Scientist: The target is an AraC-type arabinose-binding/dimerisation domain-containing protein from Sphingobacterium.

Target sequence: MAIHTNQSTVYHKAIRSIYEHLQYGAEKPDIKVILETSATKEIRICMKNNQLMKTHKSPFPIVIHIVQGAIRLGIATEIYDMKSGDIIGLESNIPHDLTATEDTIIRLSISHSDTAKRVQEVVNTSE

Starting nanobody, numbered sequentially along the chain: EVQLVESGGGLVQPGGSLRLSCAASGFTDFSLLSIGWVRRAPGKGEELVARIYPGDGSTSYADSVKGRFTISADISKNTAYLQMNSLRVEDTAVYYCAKYKRIVTSSRDSKTYWGQGTLVTVSS

Colleague: All structures and binding changes here are computational predictions, not experimental observations.

Scientist: What does R to I at position 51, in the binder's CDR2, do?

Colleague: Predicted affinity decreases against the starting design, our reference. R51 rests on target I79 and forms a salt bridge with target D97. Isoleucine cannot supply that charge, a plausible cost, though the variant has no reliable pose.

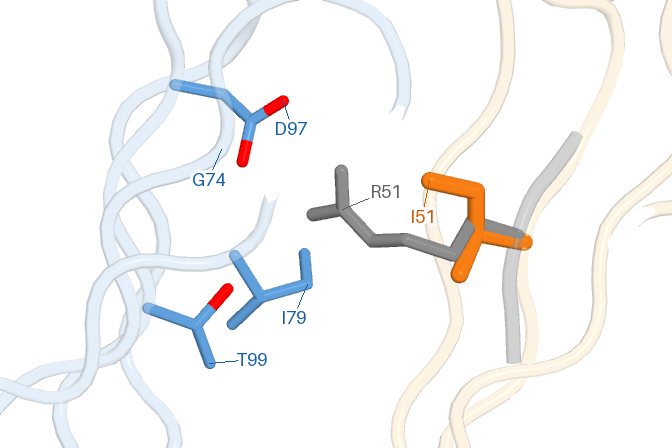
R (gray) to I (orange) at position 51, overlaid on the reference pose, with target G74, I79, D97 and T99 in blue. The close-ups each come from a single predicted structure, whose polar contacts are dashed; the description keeps to bonds found in a majority of the models.

Scientist: And T to Y at position 112, in CDR3?

Colleague: It is predicted to bind worse. T112 only grazes target T77. A large ring may fit poorly there, but its placement is uncertain.

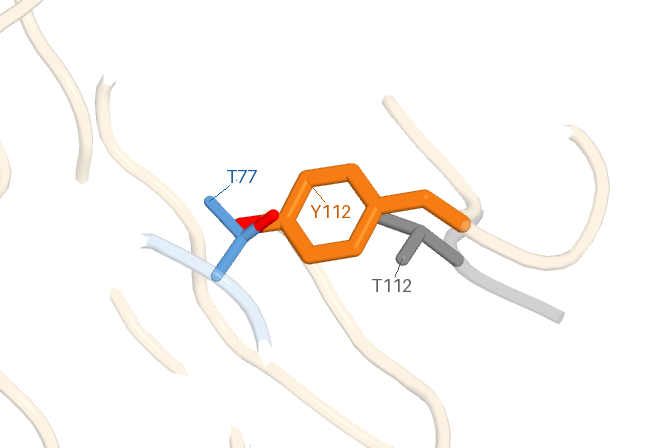
T to Y at position 112, overlaid on the reference pose beside target T77.

Scientist: What about Y to I at position 100, also in CDR3?

Colleague: The calculation disfavors it. Y100 lies against target T77 and I79. Isoleucine's contacts are unresolved, but it may cover that surface less well than a broad ring.

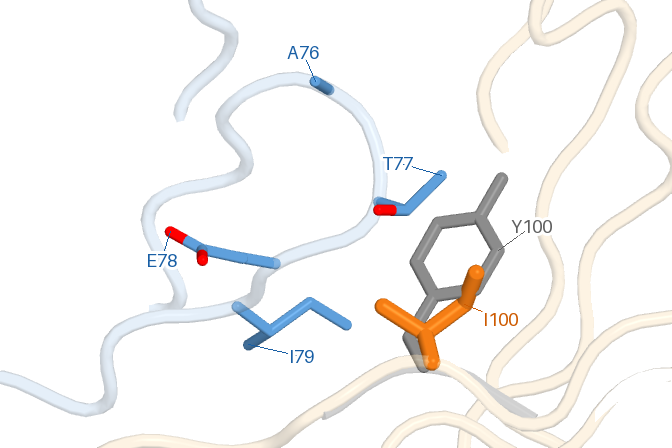
Y to I at position 100, with target A76 through I79.

Scientist: Suppose we combine Y to W at position 53 with T to I at position 105?

Colleague: The pair is predicted to bind worse. Y53 in CDR2 leans on target R72, while T105 in CDR3 brushes target K83 and D86. The variant's pose is uncertain, and the effects cannot be separated.

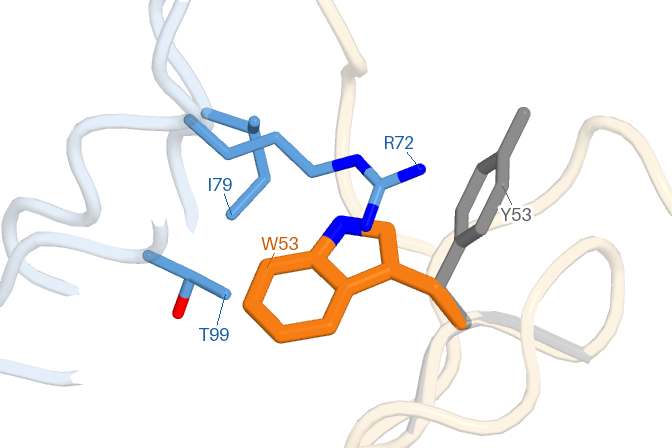
Y to W at position 53, overlaid on the reference pose near target R72, I79 and T99.

Scientist: How does T to D at position 112 fare?

Colleague: Predicted affinity decreases, and no dependable pose emerges. With tyrosine also disfavored, the spot beside target T77 seems to suit a small, neutral side chain.

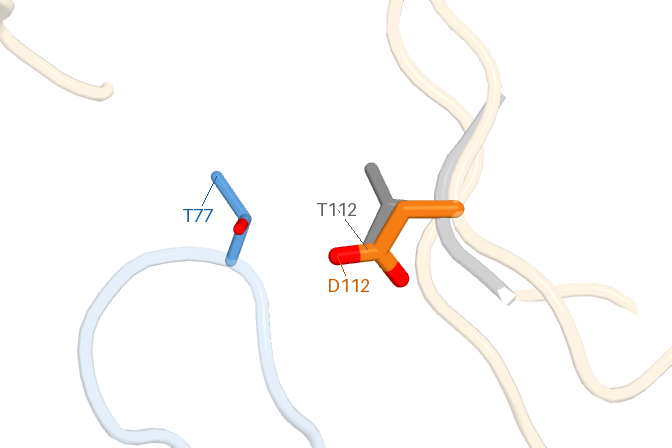
T to D at position 112, overlaid on the reference pose beside target T77.

Scientist: What about R to M at position 51 with D to E at position 56?

Colleague: This variant is disfavored. In the reference, binder R51 pairs with target D97, and binder D56 with target R72. Methionine removes a charge and glutamate lengthens a charged side chain. Either could matter, and the new contacts are unclear.

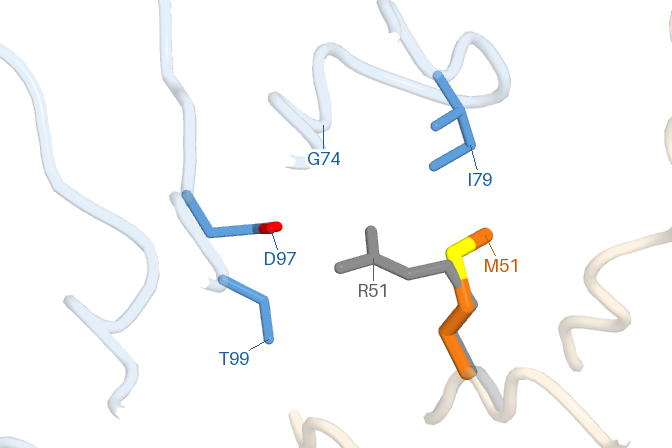
R to M at position 51, overlaid on the reference pose near target I79 and D97.

Scientist: And S to L at position 58 with T to S at position 105?

Colleague: Predicted affinity increases greatly, and this becomes the reference. In CDR2, S58's hydrogen bond to target R72 gives way to leucine resting against target N50. Binder residue 105 still only skims target K83 and D86. Added nonpolar contact may explain the gain, but neither substitution is isolated.

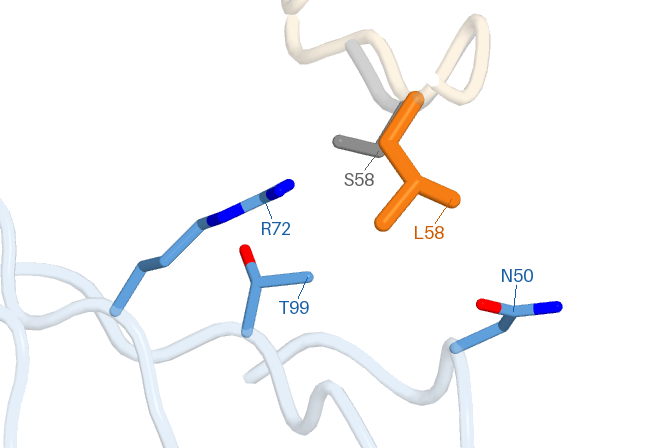
S to L at position 58, with target N50, R72 and T99.

Scientist: What does L to K at position 32, in CDR1, do?

Colleague: Predicted binding is about the same, so the reference stays. Neither residue makes lasting contact with the target. Elsewhere, binder K66 no longer sits near the like-charged target K54, without evident benefit.

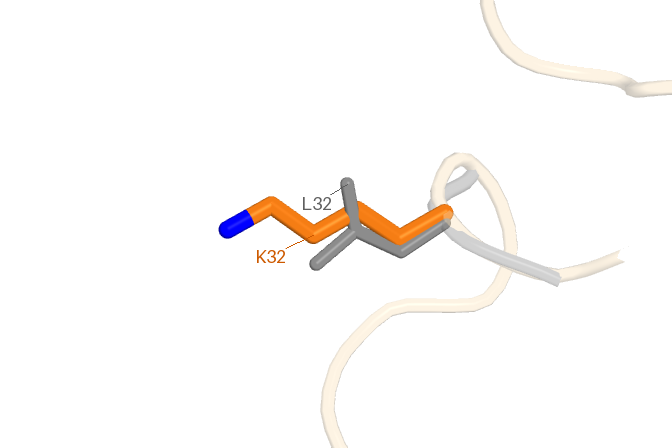
L to K at position 32, with no target residue close enough to draw.

Scientist: And Y to W at position 53 alone?

Colleague: It is predicted to bind far worse. In this reference, Y53 contacts both target R72 and I79. The bulkier ring may suit that site poorly, though there is no trustworthy pose to show how.

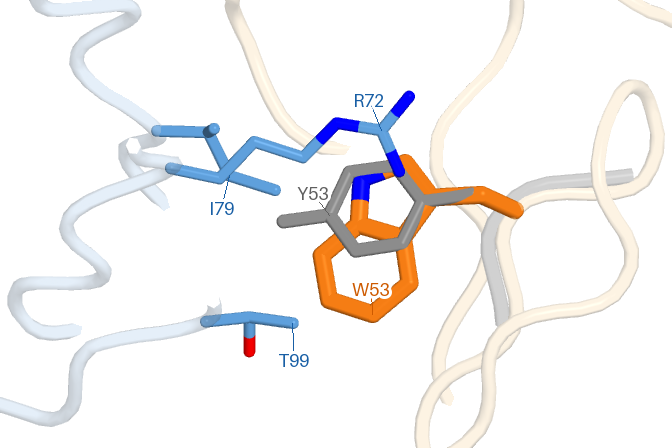
Y to W at position 53, with target R72, I79 and T99.

Scientist: How about Y to P at position 100?

Colleague: The calculation strongly disfavors it and cannot place the binder reliably. Proline removes the aromatic ring from target T77 and I79. It may also distort the neighboring backbone, where binder K101 hydrogen-bonds to those same residues.

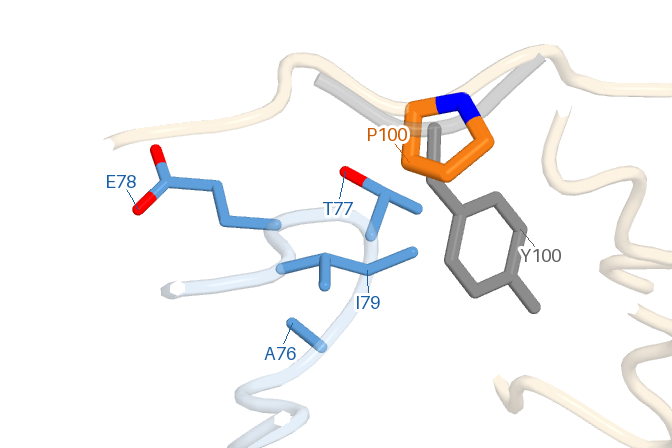
Y to P at position 100, with target A76 through I79.

Scientist: What happens with L to I at position 58?

Colleague: Predicted affinity is essentially unchanged, and leucine stays. The contact shifts from target N50 to T99, and binder K66 again parts from target K54. Either branched hydrophobic residue seems acceptable.

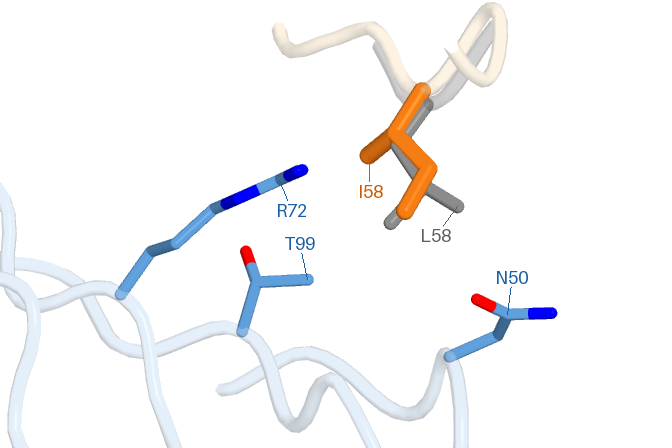
L to I at position 58, with target N50, R72 and T99.

Scientist: And S to A at position 34, in CDR1?

Colleague: It is predicted to bind better and becomes the reference. Both residues make only glancing contact with target I79, so the contacts don't explain the gain. Dropping a hydroxyl may suit that nonpolar neighbor.

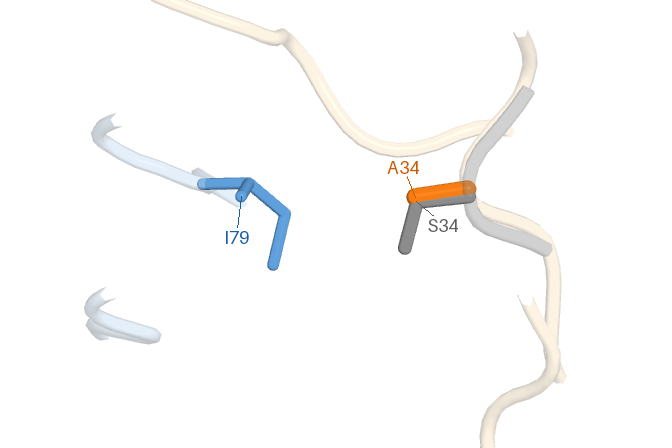
S to A at position 34, beside target I79.

Scientist: What about Y to E at position 53?

Colleague: Predicted affinity decreases. Glutamate stays against target R72 and adds a salt bridge to it, but loses tyrosine's contact with target I79. Binder L58 shifts from target N50 to T99, binder Y100 gains target E78, and binder K66 loses target E127. Charge pairing apparently does not replace tyrosine's fit.

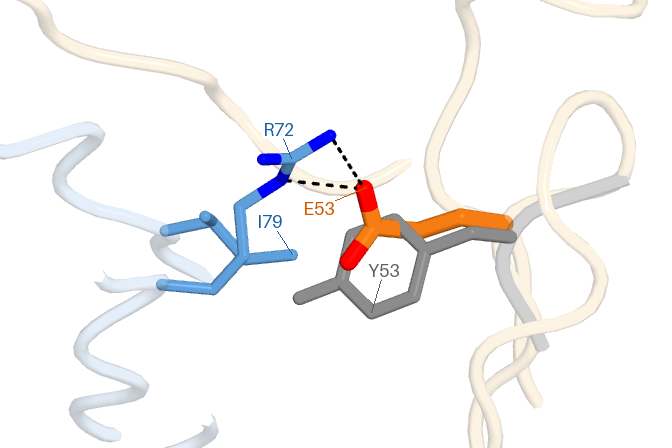
Y to E at position 53, with target R72 and I79.

Scientist: And R to T at position 51?

Colleague: It is predicted to bind worse. Threonine keeps neither the contact with target I79 nor the bridge to D97. Binder L48 also leaves target A76, and binder T112 loses a hydrogen bond to target T77. Arginine's reach and charge probably both matter.

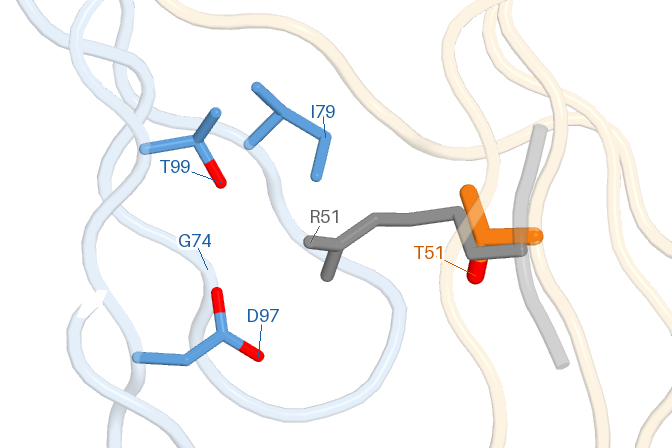
R to T at position 51, with target G74, I79, D97 and T99.

Scientist: Suppose Y to W at position 53 comes with I to H at position 103?

Colleague: The calculation disfavors the pair. W53 retains target R72 and I79 here. In CDR3, H103 keeps isoleucine's contacts with target E78 through D81 and adds a hydrogen bond to E78, while binder R102 loses target I79. Tryptophan's earlier result makes it a suspect, but histidine's share is unknown.

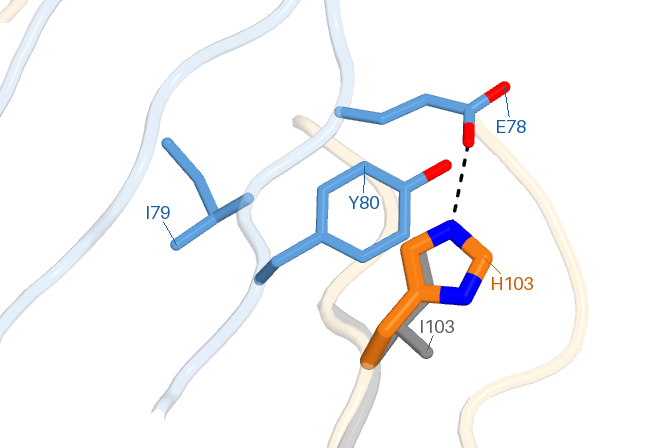
I to H at position 103, with target E78, I79 and Y80.

Scientist: What about Y to A at position 100 with V to I at position 104?

Colleague: Predicted affinity decreases. A100 still meets target T77 and I79, and I104 sits more fully against target D81 than valine does. Binder L58 gains target T99, but binder T112 loses its hydrogen bonds to target T77, and binder K66 its bridge to target E127. Losing the ring would fit the other results at 100, though this pair cannot establish the cause.

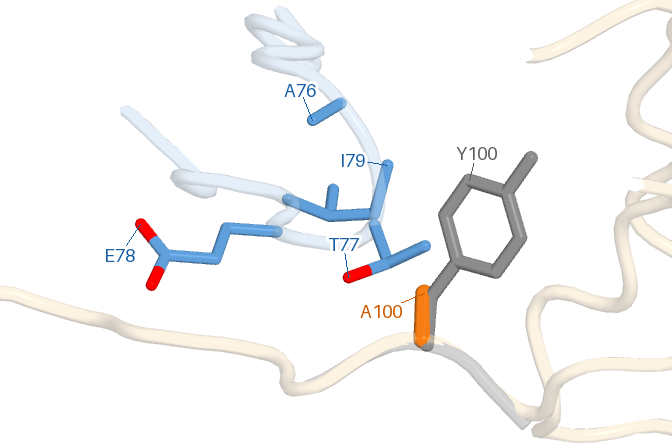
Y to A at position 100, with target A76 through I79.

Scientist: And V to S at position 104?

Colleague: It is predicted to bind far better and becomes the reference. Serine settles against target D81, which valine hardly reaches. Binder S105 gains a hydrogen bond to target K83, while binder K66 stops resting on target E127. A small polar residue may let the loop lie closer to this charged patch.

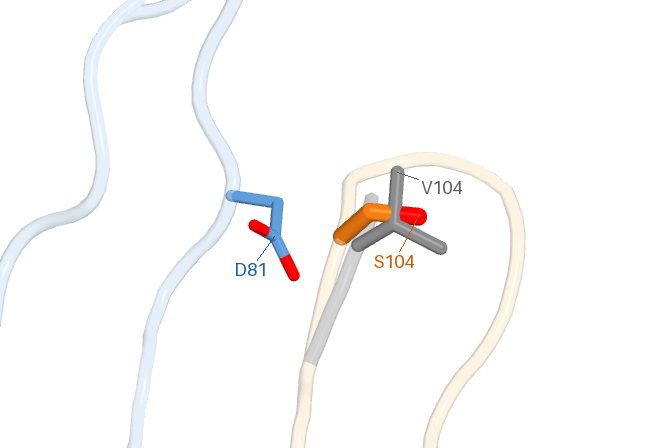
V to S at position 104, beside target D81.

Scientist: How about K to E at position 101 with I to Y at position 103?

Colleague: This variant is disfavored by the calculation. Both positions keep their backbone bonds and side-chain contacts, but E101 puts a negative charge beside target E78. Binder T112 loses its hydrogen bonds to target T77, while binder S105 gains one to target D86. Repulsion is a plausible cause, although tyrosine could contribute.

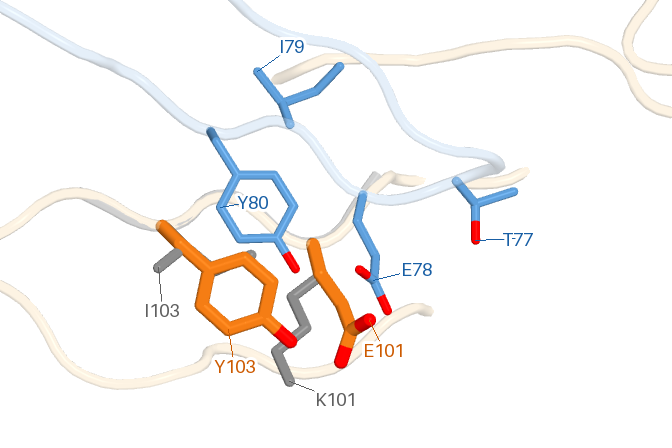
K to E at position 101 and I to Y at position 103, with target T77 through Y80.

Scientist: Which design ranks highest overall?

Colleague: The one carrying S to A at position 34, S to L at position 58, V to S at position 104 and T to S at position 105. It is predicted to bind far better than the start, with a confidently modelled interface.

Its sequence: EVQLVESGGGLVQPGGSLRLSCAASGFTDFSLLAIGWVRRAPGKGEELVARIYPGDGLTSYADSVKGRFTISADISKNTAYLQMNSLRVEDTAVYYCAKYKRISSSSRDSKTYWGQGTLVTVSS

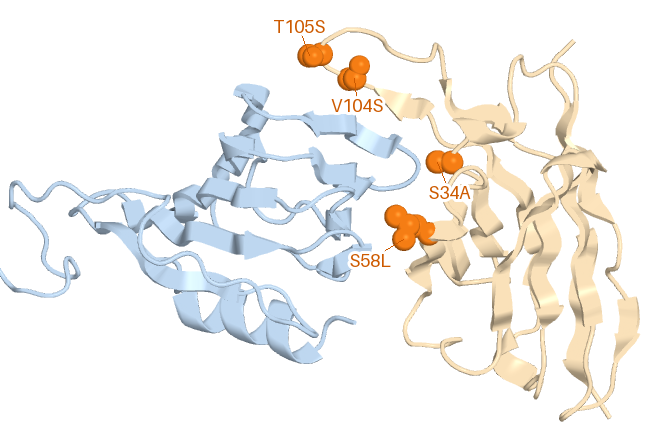
The final complex, with the target pale blue, the binder pale orange and the substituted side chains as orange spheres.

Scientist: So what does this target want from a binder?

Colleague: The predictions favor a CDR3 running along target T77 to D81, held by backbone hydrogen bonds from binder K101 and I103. Around that pairing, they favor tyrosine at 100 over target T77 and I79, threonine at 112 bonding to T77, and small polar residues at 104 and 105 near target D81 and K83, with clearer evidence for 104.

In CDR2, they favor arginine at 51 reaching target D97, tyrosine at 53 across target R72 and I79, and leucine or isoleucine at 58, with binder D56 kept opposite R72. In CDR1, alanine is preferred to serine at 34. Framework L48, D63 and W114 add contacts, but no variant tests them.

The calculation argues against removing the charge at 51, replacing either tyrosine, putting bulk or an acid at 112 and, more tentatively, placing an acid at 101 beside target E78.